How do you grip a protein surface that mixes greasy side chains with loop backbone and scattered charges? The nonpolar parts need covering, and any polar group buried along the way needs a partner. That is the problem posed by this site on a bacterial DUF2190 family protein, approached here with a 78-residue helical minibinder. Every structure and outcome below is computed, with no experiment to confirm it.

The target sequence: MKSSFVYDESFRATADYSTKQYYAMKLGAEDYVTLAAAATDRCVGVLQNKPAAAGRGANVRILGITQAISDGSGTAIAVGDYVGPNSSGKMVKKATADYNAMGLALQASSADGTIIRVLLMPGAWFRTAGG

The starting binder, our first running best: GDDDDEDYVLLLYELMMARIMLLIKVVPPRFREELMRLYRKAMKRYRERDEMDEEDLKEELRELMKEFMKILKKILRS

The predicted pose of the binder on its target:
């Protein structure tokens, strides 16, 4: 089957994220990433590994297809929907590119905790003031 | 095959360029020229795609992404 190109970067984890594989991550202090904690957080990408303590290496996917944890229980996610973080760092449906989207859903989600494939879109990190 | 992978890489170029244009609308004016230069560089590579094989396209995309991340880190820290 096809090989998928990705662009990942290595950062340092701000905490134990061993249970947060495939969660949305935002920039922390220089060279660090931290778990998204608000729907408005500007995230750099999705965590690929399981760093078990602060200072450990965090491999974050920035561009390409990623597995990502989702919450489709409140508003279902359909294939092709823009998605981005909620307050727990899970992918939820975002209404437009004006919201803090991270990418496009490649699989649907109607439940909390479903891992789906997302096509990441770098630069979707800013919420606009309305055009 | 290799054509399918090339089409996917070209899609990633298009995605990156579209996101750069969205950012230009919302970033402080001092970042707009850097983003426009990156956009034009990406577009030039994209238009010249018939002159590059798949591995050349991937290598250039990695370089463009490195440049993009440098700009984004500046914006996020400003």
């Amino acid at each position: 089957m096809k090989s998928s190109f990705v662009y990942d970067e290595s950062f340092r984890a701000t905490a134990d994220y061993s249970t947060k594989q495939y969660y949305a991550m935002k920039l922390g202090a220089e060279d660090y990433v931290t778990l998204a904690a608000a729907a408005t957080d500007r995230c750099v990408g999705v965590l690929q590994n399981k760093p078990a303590a602060a200072g450990r290496g965090a491999n974050v996917r920035i561009l390409g297809i990623t597995q990502a944890i989702s919450d489709g229980s409140g508003t279902a996610i359909a294939v092709g929907d823009y998605v981005g973080p909620n307050s727990s760092g899970k992918m939820v449906k975002k209404a437009t590119a004006d919201y803090n989207a991270m990418g496009l859903a490649l699989q649907a989600s109607s439940a909390d905790g479903t891992i789906i494939r997302v096509l990441l879109m770098p630069g979707a990190w800013f919420r606009t003031a309305g055009g | 095959g290799d054509d399918d992978d090339e089409d996917y890489v070209l899609l990633l170029y298009e995605l990156m360029m579209a996101r750069i244009m969205l950012l230009i609308k919302v970033v402080p004016p001092r970042f707009r020229e850097e983003l426009m230069r990156l956009y034009r560089k990406a577009m030039k590579r994209y238009r010249e795609r018939d002159e590059m094989d798949e591995e050349d396209l991937k290598e250039e995309l990695r370089e463009l992404m490195k440049e993009f991340m440098k700009i984004l880190k500046k914006i996020l820290r400003s």

The binder presents its first and third helices to the target's strands and loops. All edits are to the binder.

If Met69 to Tyr and Leu76 to Trp were the only differences from the running best, would predicted binding stay the same? No, it would fall sharply. On the third helix, Tyr69 adds target Tyr7 and Phe11 to methionine's contacts, but binder Lys73 loses its salt bridge to target Glu9. Trp76 keeps only target Leu27, giving up Arg42, Trp125 and Phe126. The larger rings may fit poorly, and neither is kept.

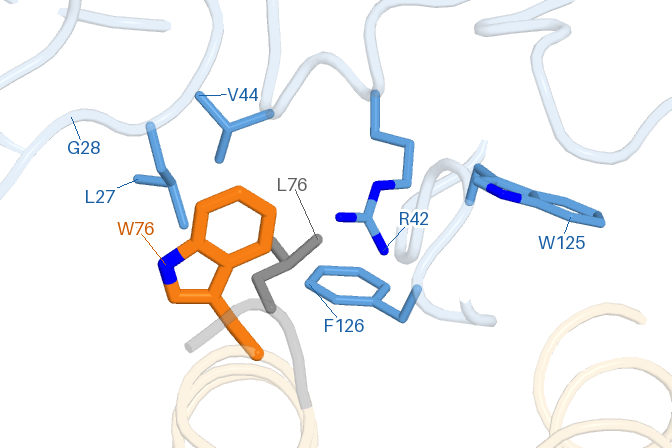
Leu76 to Trp near target Leu27, Arg42, Trp125 and Phe126, with the old side chain gray, the new one orange and the target blue. Dashes in these pictures mark polar contacts in a single prediction; the description keeps to bonds found in a majority of the models.

Do Leu61 to Tyr and Met65 to Val make the binder stick better? No, predicted binding is far worse, and the mutant has no reliable placement on the target. Leu61 normally touches target Phe5 and Leu63, while Met65 reaches target Tyr7, Leu63 and Pro122. Enlarging one and shortening the other plausibly spoils this nonpolar cluster, so both edits are dropped.

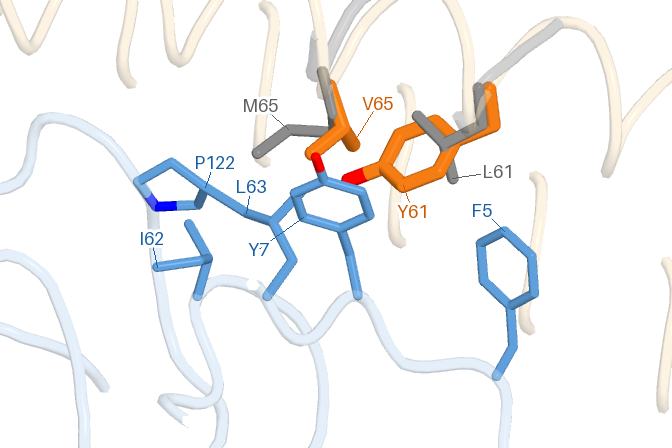
Met65 to Val and Leu61 to Tyr near target Phe5, Tyr7, Leu63 and Pro122.

True or false: Tyr13 to Met and Met52 to Leu change binding very little. True, in the prediction. Position 13, on the first helix, and position 52, in a loop, make no lasting contact with the target before or after. The running best stands.

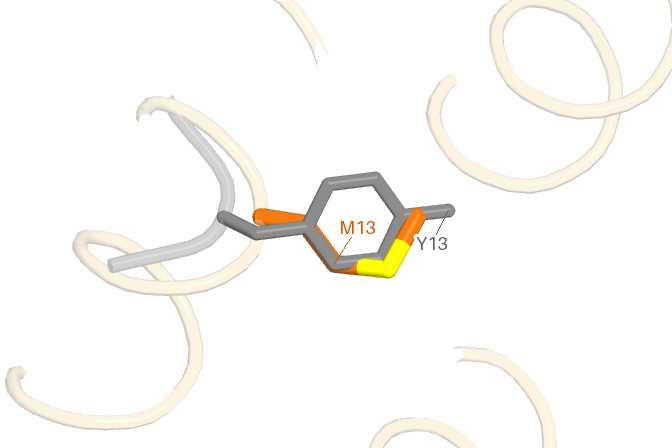
Tyr13 to Met, with no target residue near enough to draw.

Is binding gained or reduced with Leu12 to Arg and Arg77 to Asn? Greatly reduced, as modelled, with no trustworthy docked structure. Arg77 only brushes the target, but Leu12, on the first helix, lies against target Phe5 and Leu63. A charge in that greasy spot is the likelier culprit, and the mutant is discarded.

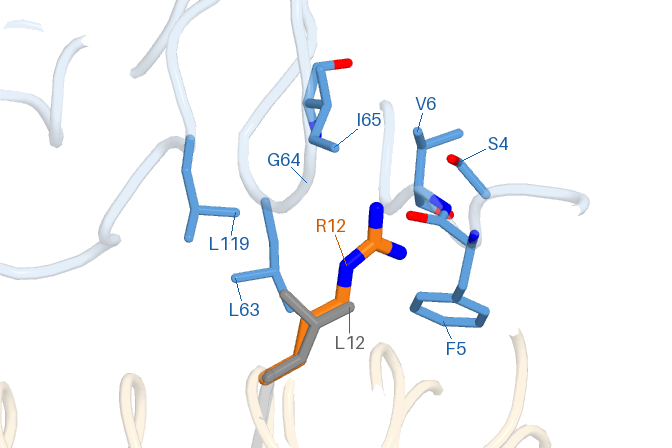
Leu12 to Arg, overlaid on the earlier design's pose, near target Phe5, Leu63 and Ile65.

Does the mutant with Tyr8 to Ile and Lys58 to Tyr lose or gain affinity? It loses a great deal of predicted affinity and is set aside. Tyr8 covers target Ser4, Phe5, Ile65 and Leu119 and hydrogen-bonds to the backbone of Phe5 and Ile65. The shorter isoleucine merely grazes Ile65. Position 58 touches target Phe5 either way, so suspicion falls on the missing ring.

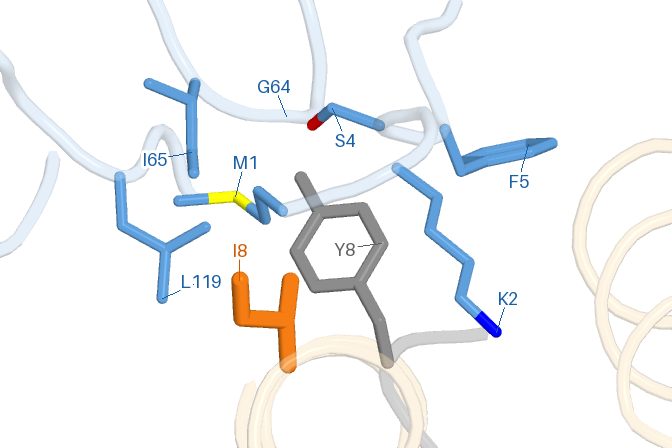
Tyr8 to Ile near target Ser4, Phe5, Ile65 and Leu119.

Would binding hold steady with Leu12 to Phe and Arg19 to Asp? No, it is predicted to drop steeply, and the binder finds no convincing position. Phenylalanine may crowd leucine's place beside target Phe5 and Leu63. Arg19 runs along the target loop from Met121 to Ala124, which a short, negative aspartate probably cannot follow. Neither edit stays.

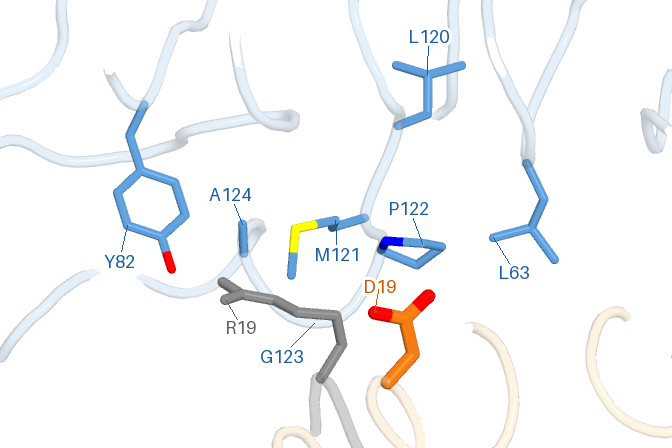
Arg19 to Asp near target Met121, Pro122, Gly123 and Ala124.

Do Leu61 to Gln and Lys73 to Thr improve the grip? No, the computed grip is much weaker, with no dependable arrangement of the complex. Glutamine would bring a polar amide to target Phe5 and Leu63, and threonine cannot replace lysine's salt bridge with target Glu9. Either could be responsible, and both are rejected.

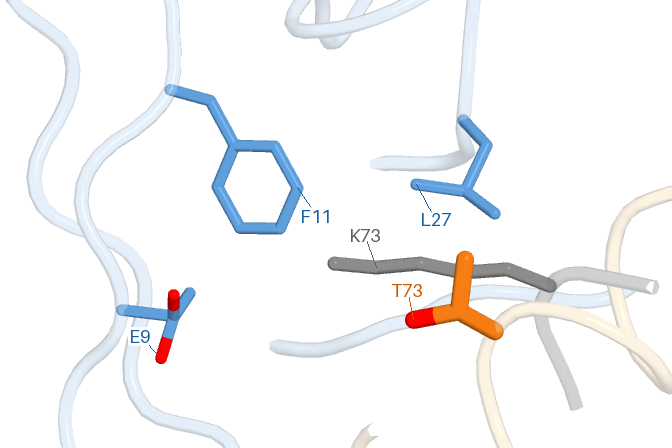
Lys73 to Thr near target Glu9, Phe11 and Leu27.

True or false: Leu11 to Ala, Leu61 to Phe and Lys66 to Arg make little difference. False; predicted binding deteriorates badly, and the edits are dropped. Phe61 still meets target Phe5 and Leu63, Arg66 still meets target Tyr7, and Ala11 loses only a faint touch on target Leu119. However, binder Tyr8 comes away from target Ile65. A bulky ring at 61 might shift the helices, but these contacts do not settle the cause.

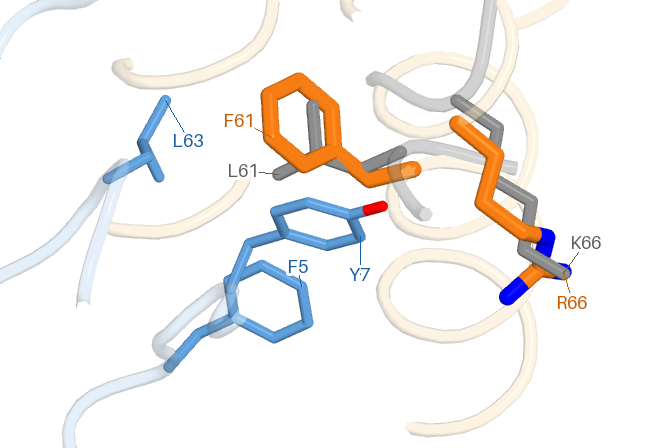
Leu61 to Phe and Lys66 to Arg near target Phe5, Tyr7 and Leu63.

Is binding gained or reduced with Asp5 to Ile and Lys73 to Phe? Reduced, the prediction says, so the running best remains. Position 5 only skims the start of the target chain in either form. Phe73 keeps target Phe11 and adds Leu27, but forfeits the salt bridge to Glu9, suggesting that extra nonpolar contact does not repay the lost charge pair.

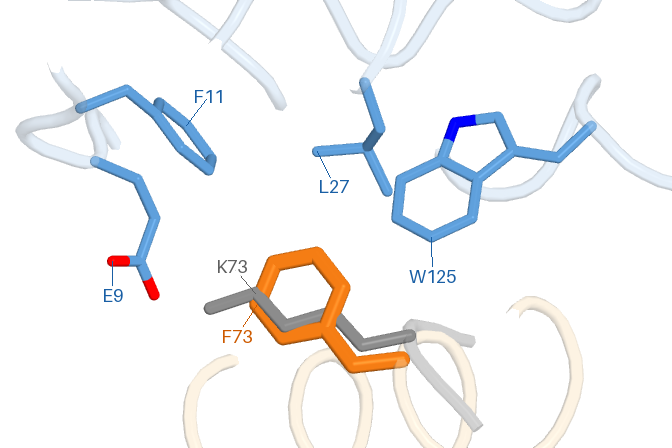
Lys73 to Phe near target Glu9, Phe11 and Leu27.

Does affinity rise or fall with Leu22 to Tyr and Leu61 to Met? Neither, in the model, and the mutant is not adopted. Tyr22 reaches target Phe126 and hydrogen-bonds to its backbone, where leucine had no regular contact, while binder Ile75 lets go of that residue. Met61 preserves the contacts with target Phe5 and Leu63, perhaps because it is flexible, nonpolar and close to leucine in size.

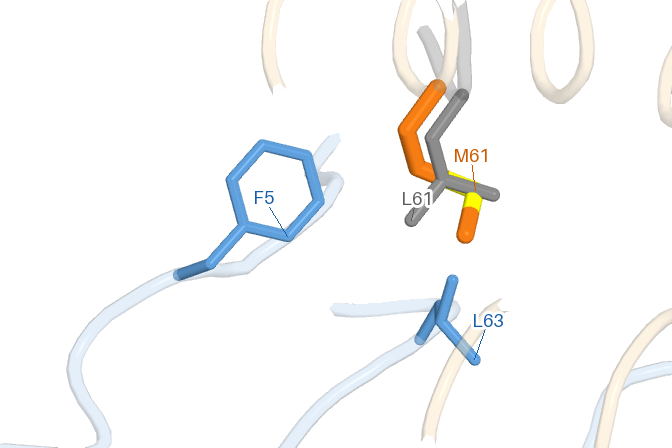
Leu61 to Met near target Phe5 and Leu63.

With only Asp5 to Glu and Arg62 to Asn, would binding stay the same? Yes, it is expected to stay about level. The longer Glu5 hydrogen-bonds to target Ser3, and position 62 trades target Phe5 for Tyr7. With no clear net benefit, neither edit is carried forward.

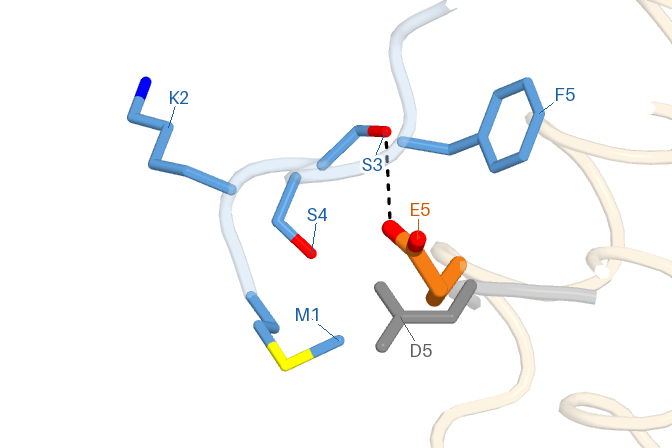
Asp5 to Glu near target Lys2, Ser3 and Ser4.

Do Leu11 to Phe and Val26 to Arg make the binder stick better? Yes, predicted binding improves, and this mutant becomes the running best. Both sit on the first helix. The binder's new Phe11 rests on target Leu119, which leucine hardly reached, while Arg26 leaves valine's partners, target Phe126 and Thr128, for Tyr99. Fuller coverage of Leu119 is a plausible reason, though either edit could contribute. The gain comes even as binder Tyr8 loses its hydrogen bond to target Ile65.

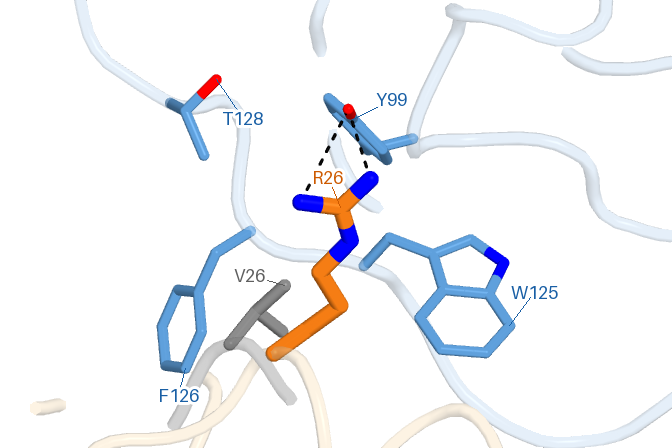
Val26 to Arg near target Tyr99, Phe126 and Thr128.

True or false: Leu23 to Met, Leu72 to Ile and Leu76 to His leave binding much as it is. False; modelled binding improves, and all three enter the running best. Met23 keeps target Trp125 and adds Gly123, while position 72 makes only glancing contact before and after. His76 gives up target Arg42 but holds Leu27 and hydrogen-bonds to the backbone of Gly28. Histidine can both pack and satisfy a polar group, which may suit this strand, although the credit cannot be divided.

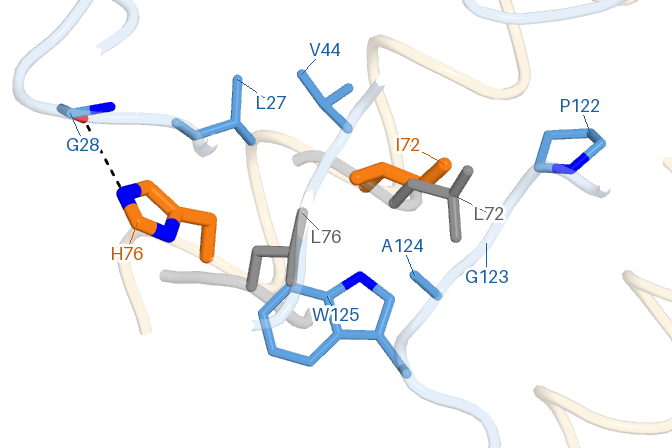
Leu76 to His and Leu72 to Ile near target Leu27, Gly28, Gly123 and Trp125.

Is binding gained or reduced with Asp5 to Glu, Tyr8 to Phe and Ile72 to Leu? Neither; the prediction is about unchanged, as is the running best. Glu5 adds hydrogen bonds to the target backbone from Ser3 to Phe5, and Leu72 settles against target Trp125 and Phe126. Phe8 keeps tyrosine's contacts and adds target Leu119, hinting that the ring matters more here than the hydroxyl.

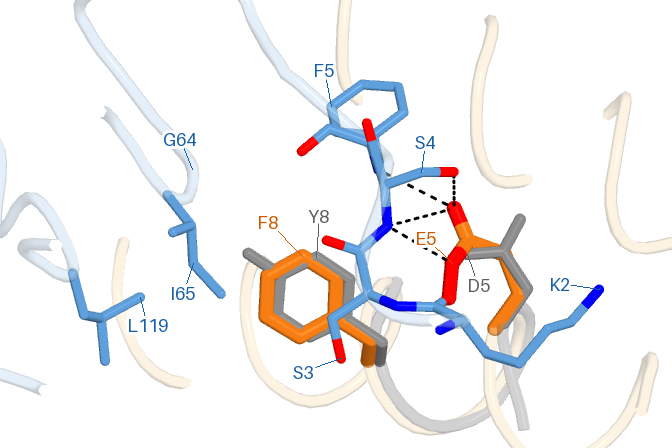
Tyr8 to Phe and Asp5 to Glu near target Ser3, Ser4, Phe5, Ile65 and Leu119.

Does the mutant with Asp5 to Glu and Lys58 to Glu lose or gain affinity? Neither, by the computed result, so it is not kept. Glu5 again bonds to the backbone near the start of the target, where competition from water may cancel any benefit. Glu58 touches target Phe5 just as lysine does, so the sign of its charge seems unimportant.

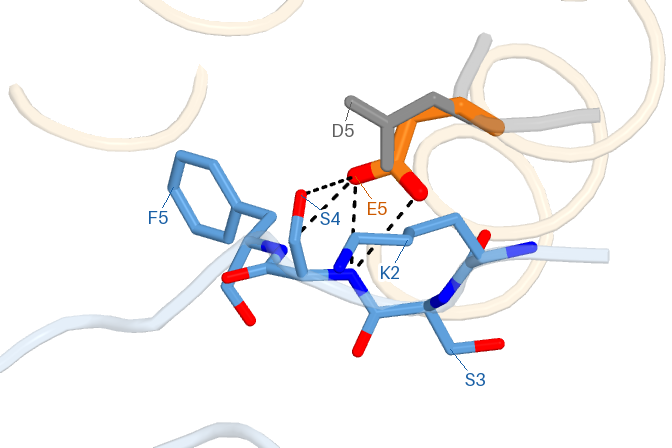
Asp5 to Glu near target Ser3, Ser4 and Phe5.

Would binding stay the same with Val9 to Phe, Leu15 to Arg and His76 to Ile? No, it is predicted to fall a long way, and the mutant is discarded. Position 9 stays on target Phe5, Arg15 brings a charge close to target Met121, and Ile76 keeps target Leu27 without the hydrogen bond to Gly28. Binder Tyr8, Arg19 and Met65 each lose a contact too, so the damage may extend beyond that one bond.

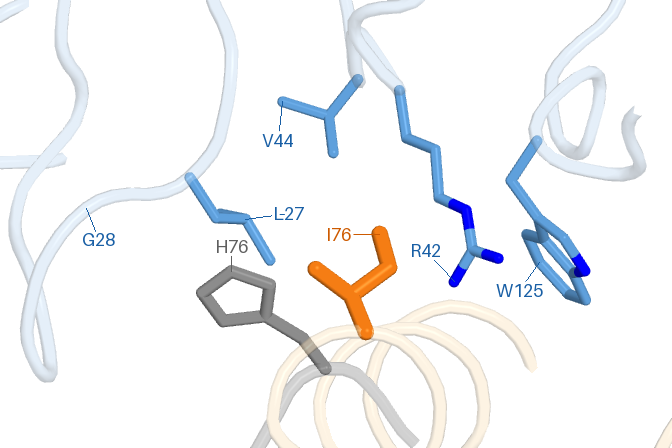
His76 to Ile near target Leu27 and Gly28.

Do Lys66 to Tyr, Met69 to Asn and His76 to Thr tighten binding? No, predicted binding is much worse, and none is kept. Tyr66 scarcely reaches lysine's partner, target Tyr7. Asn69 hydrogen-bonds to target Glu9 but abandons methionine's packing on Val44 and Ile62, and Thr76 loses the bond to target Gly28. One new polar contact apparently cannot cover these losses.

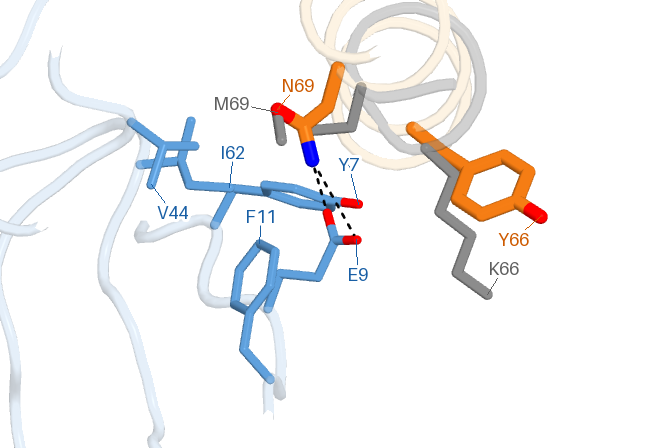
Met69 to Asn and Lys66 to Tyr near target Tyr7, Glu9, Val44 and Ile62.

The best design overall carries Leu11 to Phe, Leu23 to Met, Val26 to Arg, Leu72 to Ile and Leu76 to His. It is predicted to bind far better than the start, through a confidently modelled interface in which Arg26 now lies against target Arg127 and Thr128.

Its sequence: GDDDDEDYVLFLYELMMARIMLMIKRVPPRFREELMRLYRKAMKRYRERDEMDEEDLKEELRELMKEFMKIIKKIHRS

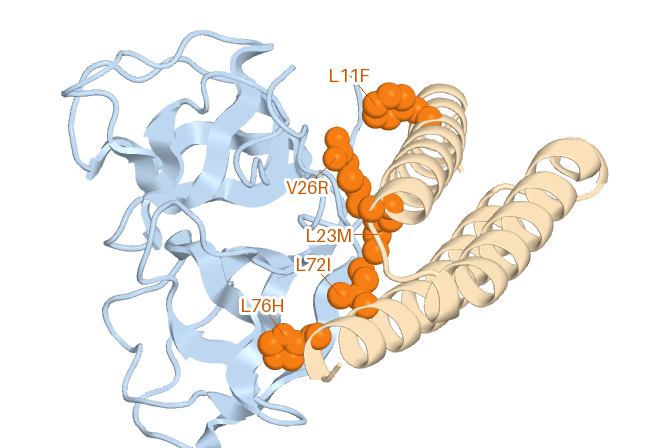
The whole final complex, with the target pale blue, the binder pale orange and side chains that differ from the start as orange spheres.

So what does this target want? Every mutant combines edits, so the lessons for single positions are inferences. The predictions favor a snug nonpolar core around target Phe5 and Leu63, with an aromatic ring at binder position 8, leucine at 12, leucine or methionine at 61, and methionine at 65. Nearby, they favor Phe11 on target Leu119 and Met69 on target Val44 and Ile62.

Around that core, they favor side chains that both pack and make a polar contact: Arg19 along the backbone of target Pro122 and Gly123, Lys73 paired with target Glu9, and His76 at target Leu27 and Gly28. Met23 and Arg26 suit the target loop around Trp125. The predictions argue against charge or extra bulk at 12, rings or a polar amide at 61, shorter side chains at 8, 65 and 69, and giving up the salt bridge at 73.